# Tuning a minibinder against a bacterial DUF3224 protein

The target is a bacterial DUF3224 domain-containing protein, possibly just one domain of it: MATGKQVGEFSLKATSITLTPGPGGSVLVQGNFEGTSAAFGAILRTATFVSVGAKSGTFSVCAAAYLENGDTLTGNGQGTFESIGRHKWRLQELIDISDGRTFAVEGEIDLAARSWTGKIFERN

The starting binder is: LLYPFDKRSIEVIAMTAGVSVEEVIAALDDPEKLKEAELPGYPFYVEIAGKIFYFNKDLRLYGADRA

This is the structural model for those sequences.
Amino acid sequence: MATGKQVGEFSLKATSITLTPGPGGSVLVQGNFEGTSAAFGAILRTATFVSVGAKSGTFSVCAAAYLENGDTLTGNGQGTFESIGRHKWRLQELIDISDGRTFAVEGEIDLAARSWTGKIFERN
Amino acid sequence: LLYPFDKRSIEVIAMTAGVSVEEVIAALDDPEKLKEAELPGYPFYVEIAGKIFYFNKDLRLYGADRA
């Protein structure tokens, strides 16, 4: 759920994926993603996804943005994901940025494309 | 709150479930709604707006599912 003005978007590709055993027979999935945003420059994200049951779960993310003007921002986010079918997931995230802002992020992961696309919204 | 649940976790639940932060806090503060989880590694869960949210031993959101 986005509540503020859209301030950016991003398009990322997975560069590596690691699976490790998790609690209760679950599988922890950690993915590294890289790509771009017109508003935030080059973007790197590392995310850890935890599924409970077959179709949904939570994730955490550590992110960096390397802006065209030479500035660097970092962020730490948390969110939920939910299957929307055929190995695609909708994600909702809150991310705290190193400059003190918090953004809401709405995204989609498509496994076949190894893509994570998203829209970034203000939260004040 | 009955337990010191992580503040950001509460905000993420509110966003995900489409309810206010106050509604999430009320559910977590209600001993009839805050349940012991049957899943290994998750001491508590709560159901809000047709979704289930699981917490780890540090009282941070660690899992989510449809009810």

All the structures and outcomes here come from computational predictions of the binding interface, and none was measured.

## Round 1

R8N/Y62L goes into the starting design, our first template (the best design so far). The binder's helix residue Arg8 touches target Leu94 and pairs with Asp96, while its strand residue Tyr62 rests on target Pro23 and Val50. The pair is predicted to strongly disfavor binding. No reliable bound arrangement emerges, perhaps because two separate patches are disturbed at once.

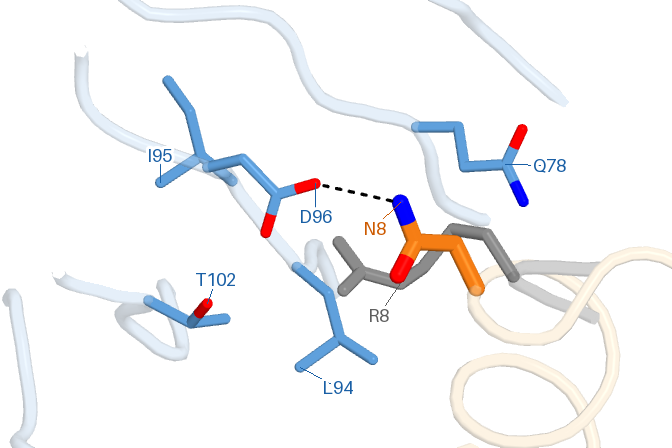
R8N near target Gln78, Leu94 and Asp96, with the old side chain gray, the new one orange and target residues blue. The close-ups each come from a single predicted structure, whose polar contacts are dashed; the text follows the consensus of the predictions, so the two can differ.

## Round 2

R66K changes a residue in the binder's third strand that forms a salt bridge with target Glu82. The R66K form is predicted to perform on a par with the template, which stays. Lysine makes the same salt bridge, so either positive side chain seems to serve.

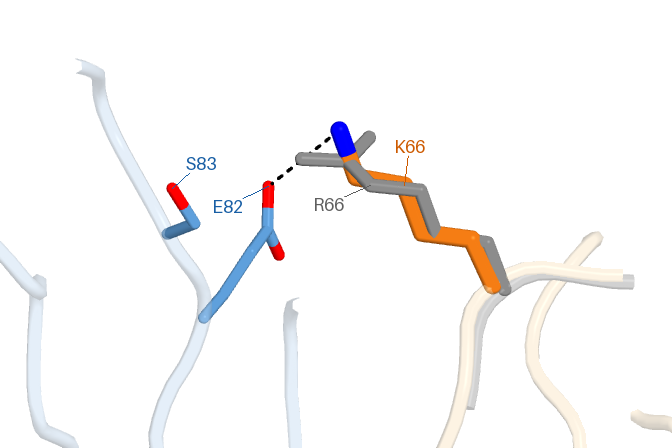
R66K beside target Glu82 and Ser83.

## Round 3

Y54I/Y62G removes two binder aromatics: Tyr54, which lies on target Val52, and Tyr62, which covers target Pro23 and Val50. The predicted outcome is a large loss. The binder finds no convincing placement. Glycine leaves nothing to cover that nonpolar patch and tends to weaken strands, though Y54I may share the blame.

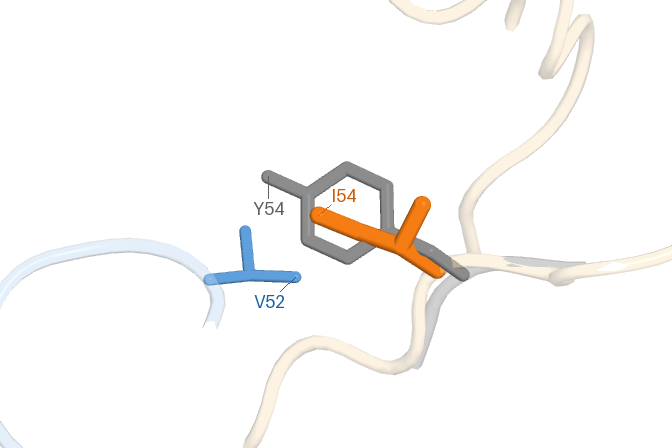
Y54I laid onto the template's pose, near target Val52.

## Round 4

In M15S/A64N, the binder's helix residue Met15 starts out against target Gln92, Glu93 and Leu94. Its strand residue Ala64 touches target Gly57 and makes a backbone hydrogen bond to Ser56. These mutations strongly disfavor binding in the prediction. The docking becomes uncertain, plausibly because both put polar groups where nonpolar ones were packed.

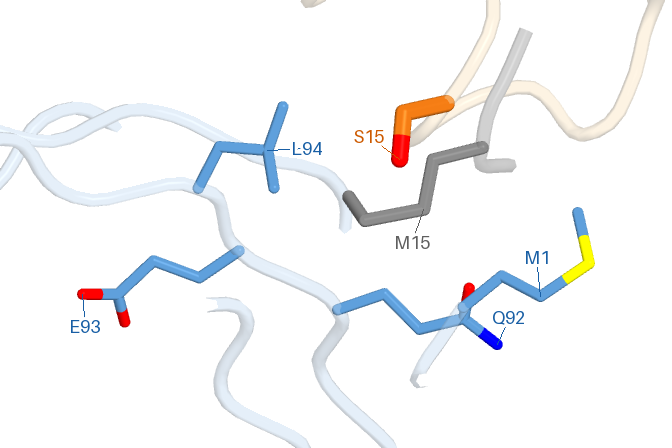
M15S near target Met1, Gln92, Glu93 and Leu94.

## Round 5

L61R/A64L changes the binder's loop residue Leu61, which leans on target Thr58, along with Ala64 over target Gly57. This form is predicted to perform far worse than the template. No dependable complex is modelled. Arginine may be a poor substitute for leucine's compact nonpolar contact, but the two effects can't be separated here.

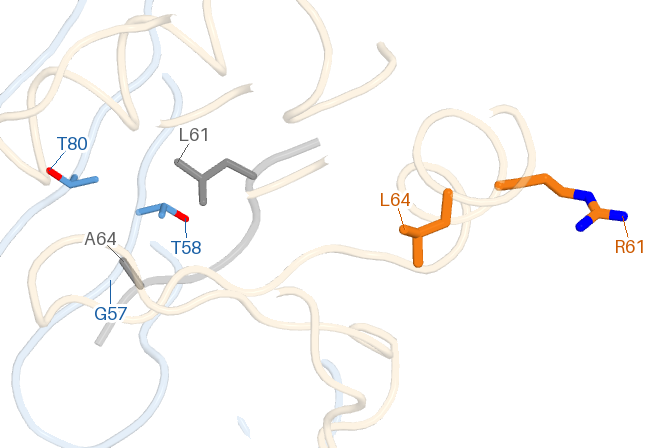
A64L and L61R laid onto the template's pose, near target Gly57, Thr58 and Thr80.

## Round 6

A64F comes alone, replacing the binder's small methyl group over target Gly57. The predicted result is a gain, and this becomes the template.

Phe64 keeps the backbone bond to target Ser56, adds one to Gly57, and reaches Thr80 and Phe81. Since glycine has no side chain, the target probably has room here that alanine left unfilled. The gain comes even though binder Lys51 loses its salt bridge to target Glu82.

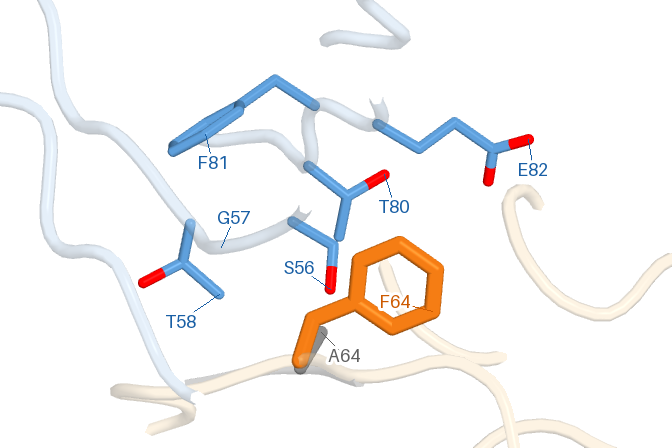
A64F among target Ser56, Gly57, Thr80 and Phe81.

## Round 7

Y45K/F64M changes binder Tyr45, a first-strand residue with no lasting target contact, and the new Phe64 over target Gly57 and Thr80. The pair is predicted to favor binding, and both mutations carry forward.

Lys45 also stays off the target, while Met64 lies against target Gly57, Thr80 and Glu82. Binder Lys51 regains its salt bridge, and Gly63 and Arg66 hydrogen-bond to target Thr58 and Ser83, respectively, although Tyr62 and Asp65 lose their hydrogen bonds. A flexible side chain may let the strand settle better, but Lys45 could contribute indirectly.

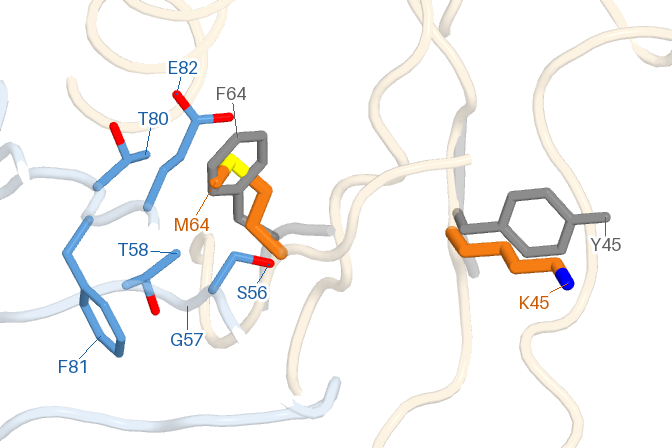
F64M and Y45K, with target Gly57, Thr80 and Glu82.

## Round 8

T16N/P40Y alters the binder's helix residue Thr16, hydrogen-bonded to target Thr80, and its loop residue Pro40, which rests on target Gly24 and bonds to its backbone. The model puts this form far behind the template.

Asn16 preserves the Thr80 contacts, but Tyr40 lets go of the target, and binder Tyr42 slips off target Pro23. That points toward the loop, whose shape may depend on proline's rigidity.

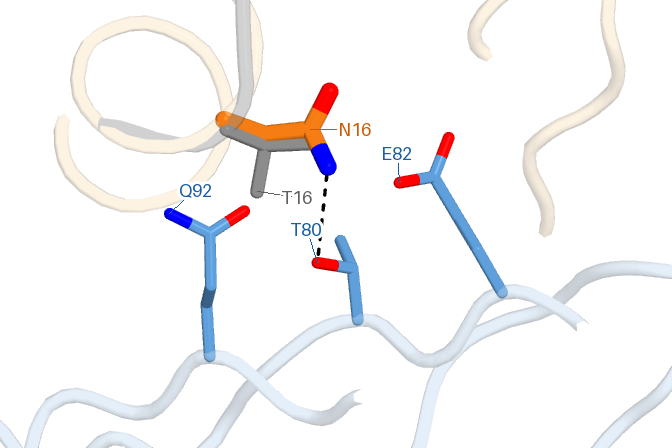
T16N near target Thr80, Glu82 and Gln92.

## Round 9

S9T/Y42F involves binder Ser9, a helix residue that just grazes target Gln78, and Tyr42, a loop residue against target Pro23 and Val52. Compared with the template, the prediction is a loss. Both new residues keep the same contacts, which leaves the drop unexplained.

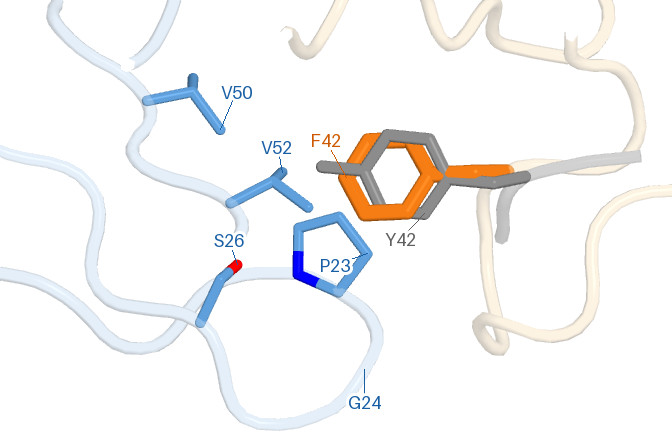
Y42F near target Pro23 and Val52.

## Round 10

M64Q/D65L changes neighbors in the binder's third strand: Met64, against target Gly57, Thr80 and Glu82, and Asp65, against target Gly53. Together they are predicted to disfavor binding.

Gln64 hydrogen-bonds to target Glu82 but no longer reaches Thr80, and Leu65 touches Val52 instead of Gly53. Binder Arg66 loses its bond to target Ser83. An exposed hydrogen bond may be poor payment for lost nonpolar packing.

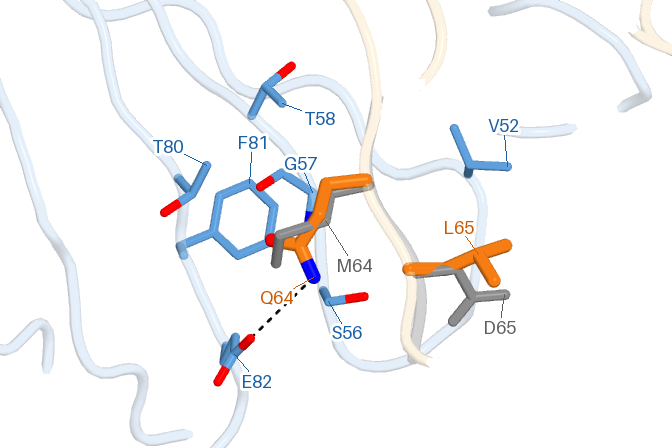
M64Q and D65L near target Val52, Gly57, Thr80 and Glu82.

## Round 11

K51A removes the lysine in the binder's second strand that pairs with target Glu82. This form is predicted to perform about as well as the template and isn't kept. Ala51 makes no stable contact, but binder Arg66 leaves target Ser83 to pair with Glu82, which probably compensates.

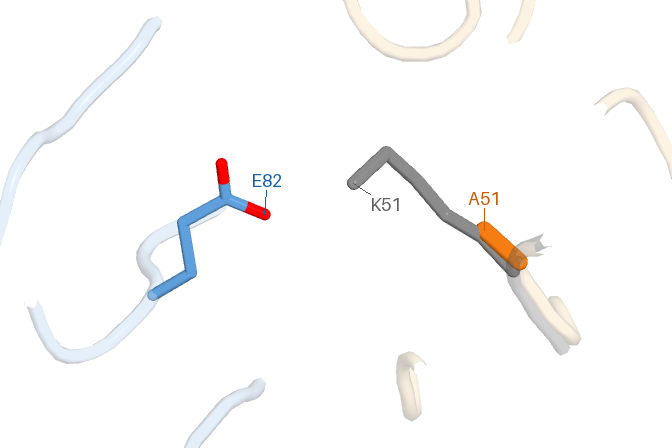
K51A beside target Glu82.

## Round 12

R8W/M64L replaces binder Arg8, which lies along target Gln78 and Leu94 and pairs with Asp96, and Met64 over target Gly57 and Thr80. The computed outcome is a loss.

Trp8 spreads onto target Ile95 and Thr102 without the salt bridge, and Leu64 keeps methionine's contacts while also packing against Ser56. Binder Tyr42 leaves target Pro23, and the bonds to target Thr58 and Ser83 disappear. The bulky tryptophan may be nudging the binder out of position.

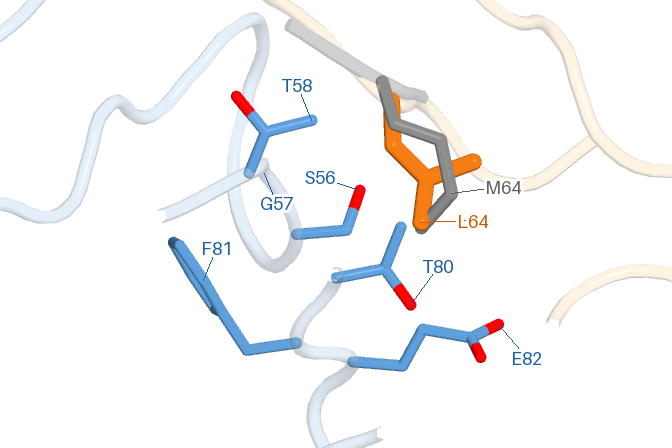
M64L among target Ser56, Gly57, Thr80 and Glu82.

## Round 13

V12D/T16L changes consecutive turns of the binder's helix. Val12 sits on target Gln78, Gly79 and Leu94, and Thr16 hydrogen-bonds to target Thr80. Binding is predicted to be strongly disfavored, and no clear binding mode remains. Burying a charge against Leu94 is likely costly, and leucine cannot make threonine's side-chain hydrogen bond.

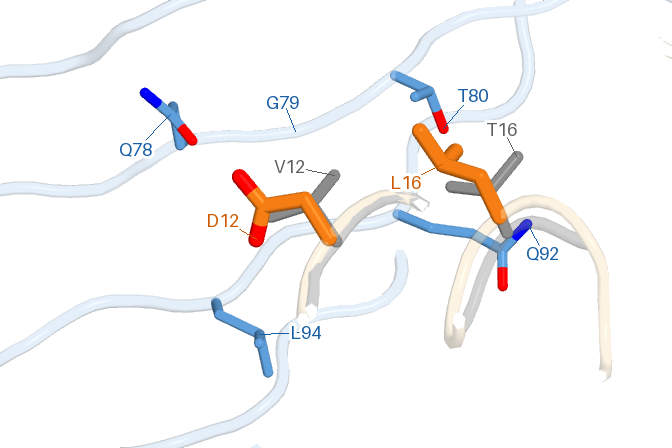
V12D and T16L laid onto the template's pose, near target Gln78, Gly79, Thr80 and Leu94.

## Round 14

G41I/M64I changes binder Gly41, a loop residue that only brushes target Pro23, and Met64 over target Gly57 and Thr80. This form is predicted to do worse than the template.

Ile64 retains the packing and Ile41 now presses on target Pro23, but binder Pro40 and Tyr42 come away from target Gly24 and Pro23, respectively. A branched side chain in place of glycine may distort the loop.

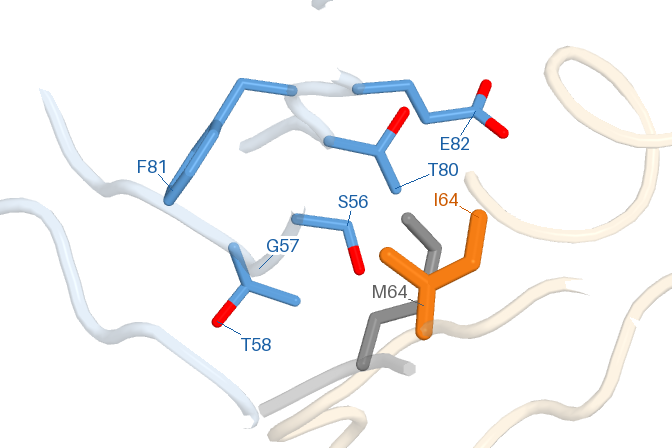
M64I among target Ser56, Gly57, Thr80 and Glu82.

## Round 15

R8H/P40A swaps out binder Arg8, the partner of target Asp96, and Pro40, which sits on target Gly24. The predicted outcome is a large loss.

His8 hydrogen-bonds to target Asp96, while Ala40 has no lasting contact. Binder Tyr42 and Tyr62 both leave target Pro23, and Val12 leaves Leu94. As in round 8, losing the proline seems to loosen the loop's grip, although His8 may add to the damage.

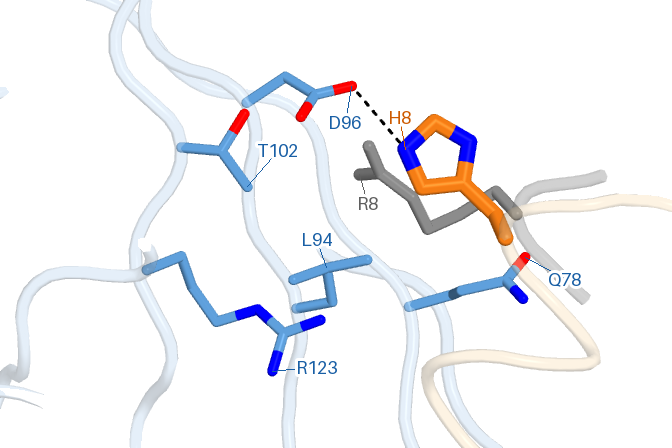
R8H near target Gln78, Leu94, Asp96 and Arg123.

## Round 16

T16F/M64I changes two binder residues that touch target Thr80: Thr16 from the helix and Met64 from the strand. The prediction is that they strongly disfavor binding. No trustworthy complex forms. Ile64 still docked in round 14, so suspicion falls on Phe16, which adds bulk and cannot hydrogen-bond through its side chain.

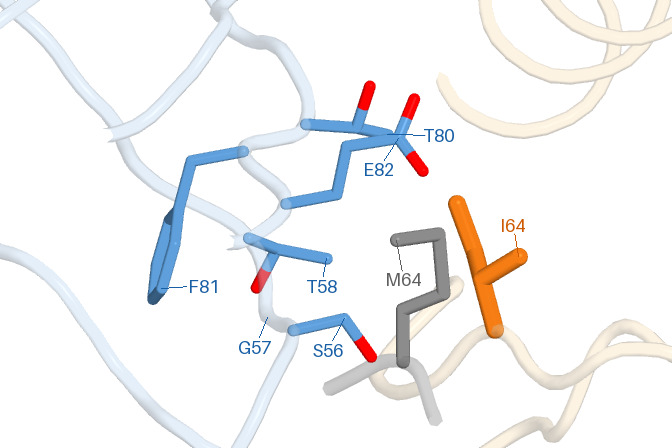
M64I near target Gly57, Thr80 and Glu82.

## Round 17

R8F/M15L alters the two binder helix residues flanking Val12 on target Leu94. Arg8 also pairs with target Asp96, and Met15 touches Gln92 and Glu93. This form is predicted to match the template, which stays.

Phe8 spreads over target Gly77, Gln78 and Leu94 through Asp96. Leu15 touches target Met1, Gln92 and Leu94, and binder Ser9 gains a hydrogen bond to target Gln78. These contacts apparently can offset the missing salt bridge.

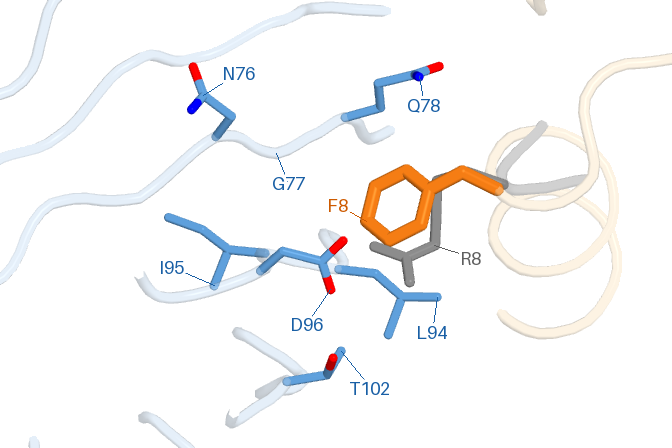
R8F near target Gly77, Gln78, Leu94 and Asp96.

## Round 18

A14I/M64H changes binder Ala14, a helix residue with no regular target contact, and Met64, whose backbone bonds to target Ser56. The modelled result is a large loss.

Ile14 stays off the target. His64 hydrogen-bonds to target Glu82 but loses the Ser56 bond, while binder Gly63 and Val12 release target Thr58 and Leu94, respectively. As with glutamine, a polar side chain seems a poor fit here, though A14I isn't ruled out.

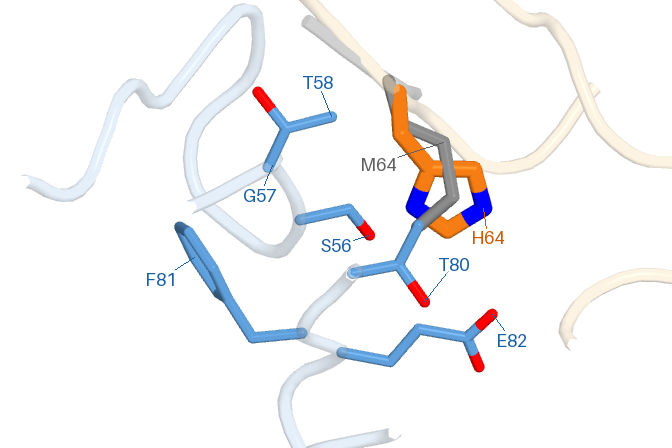
M64H among target Ser56, Gly57, Thr80 and Glu82.

## Round 19

P43K/M64L replaces binder Pro43, which opens the first strand without a persistent target contact, and Met64 over target Gly57, Thr80 and Glu82. The pair is predicted to favor binding, and both mutations are kept.

Lys43 stays off the target, Leu64 adds packing against target Ser56, and binder Met15 gains a backbone bond to target Met1. Leucine may fit more snugly, or removing the proline may relax the strand. The losses in rounds 5 and 12 may therefore owe more to L61R and R8W than to Leu64.

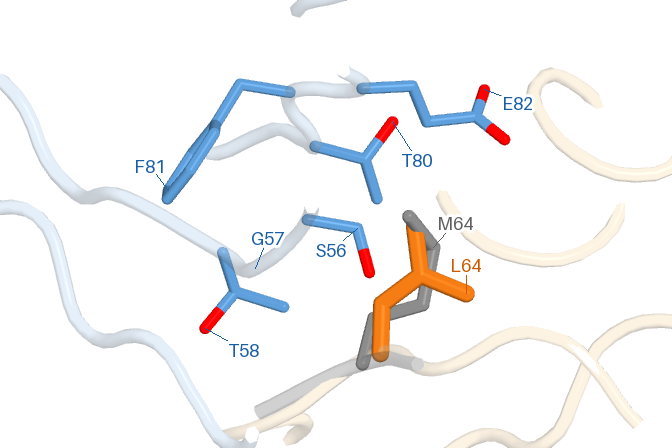
M64L against target Ser56, Gly57, Thr80 and Glu82.

## What the predictions favor

The best design carries P43K/Y45K/A64L and is predicted to bind far better than the start, with a confidently modelled interface: LLYPFDKRSIEVIAMTAGVSVEEVIAALDDPEKLKEAELPGYKFKVEIAGKIFYFNKDLRLYGLDRA

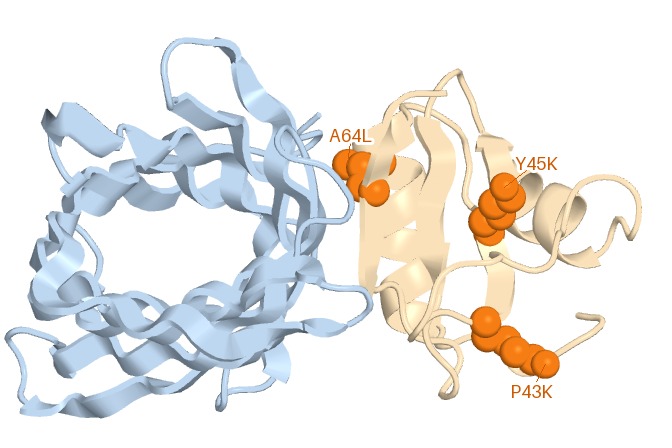
The whole final complex, with the target pale blue, the binder pale orange and side chains that differ from the start as orange spheres.

The clearest preference is for a sizeable nonpolar side chain at binder position 64, over target Gly57 and Thr80, with backbone bonds from that strand to Ser56 and Thr58. Phenylalanine, methionine and leucine each appear in improved designs, while polar replacements appear only in poorer ones. Only A64F was tested alone, so the remaining advice about packing rests on paired mutations.

On the binder's helix, the predictions favor nonpolar residues at 12 and 15 against target Leu94, and a small hydrogen-bonding threonine at 16 for target Thr80. Position 8 takes arginine to pair with target Asp96, though phenylalanine is tolerated alongside Leu15.

Around target Pro23, Gly24, Val50 and Val52, they favor keeping the binder's Pro40, Gly41 and Tyr42 loop, together with Tyr54 and Tyr62. Binder Leu61 is best left on target Thr58. Target Glu82 seems content with a positive partner from either binder position 51 or 66.

The things to avoid are charged or polar groups on the nonpolar contacts, extra bulk at binder position 16, and changes that reshape the loop at 40 and 41.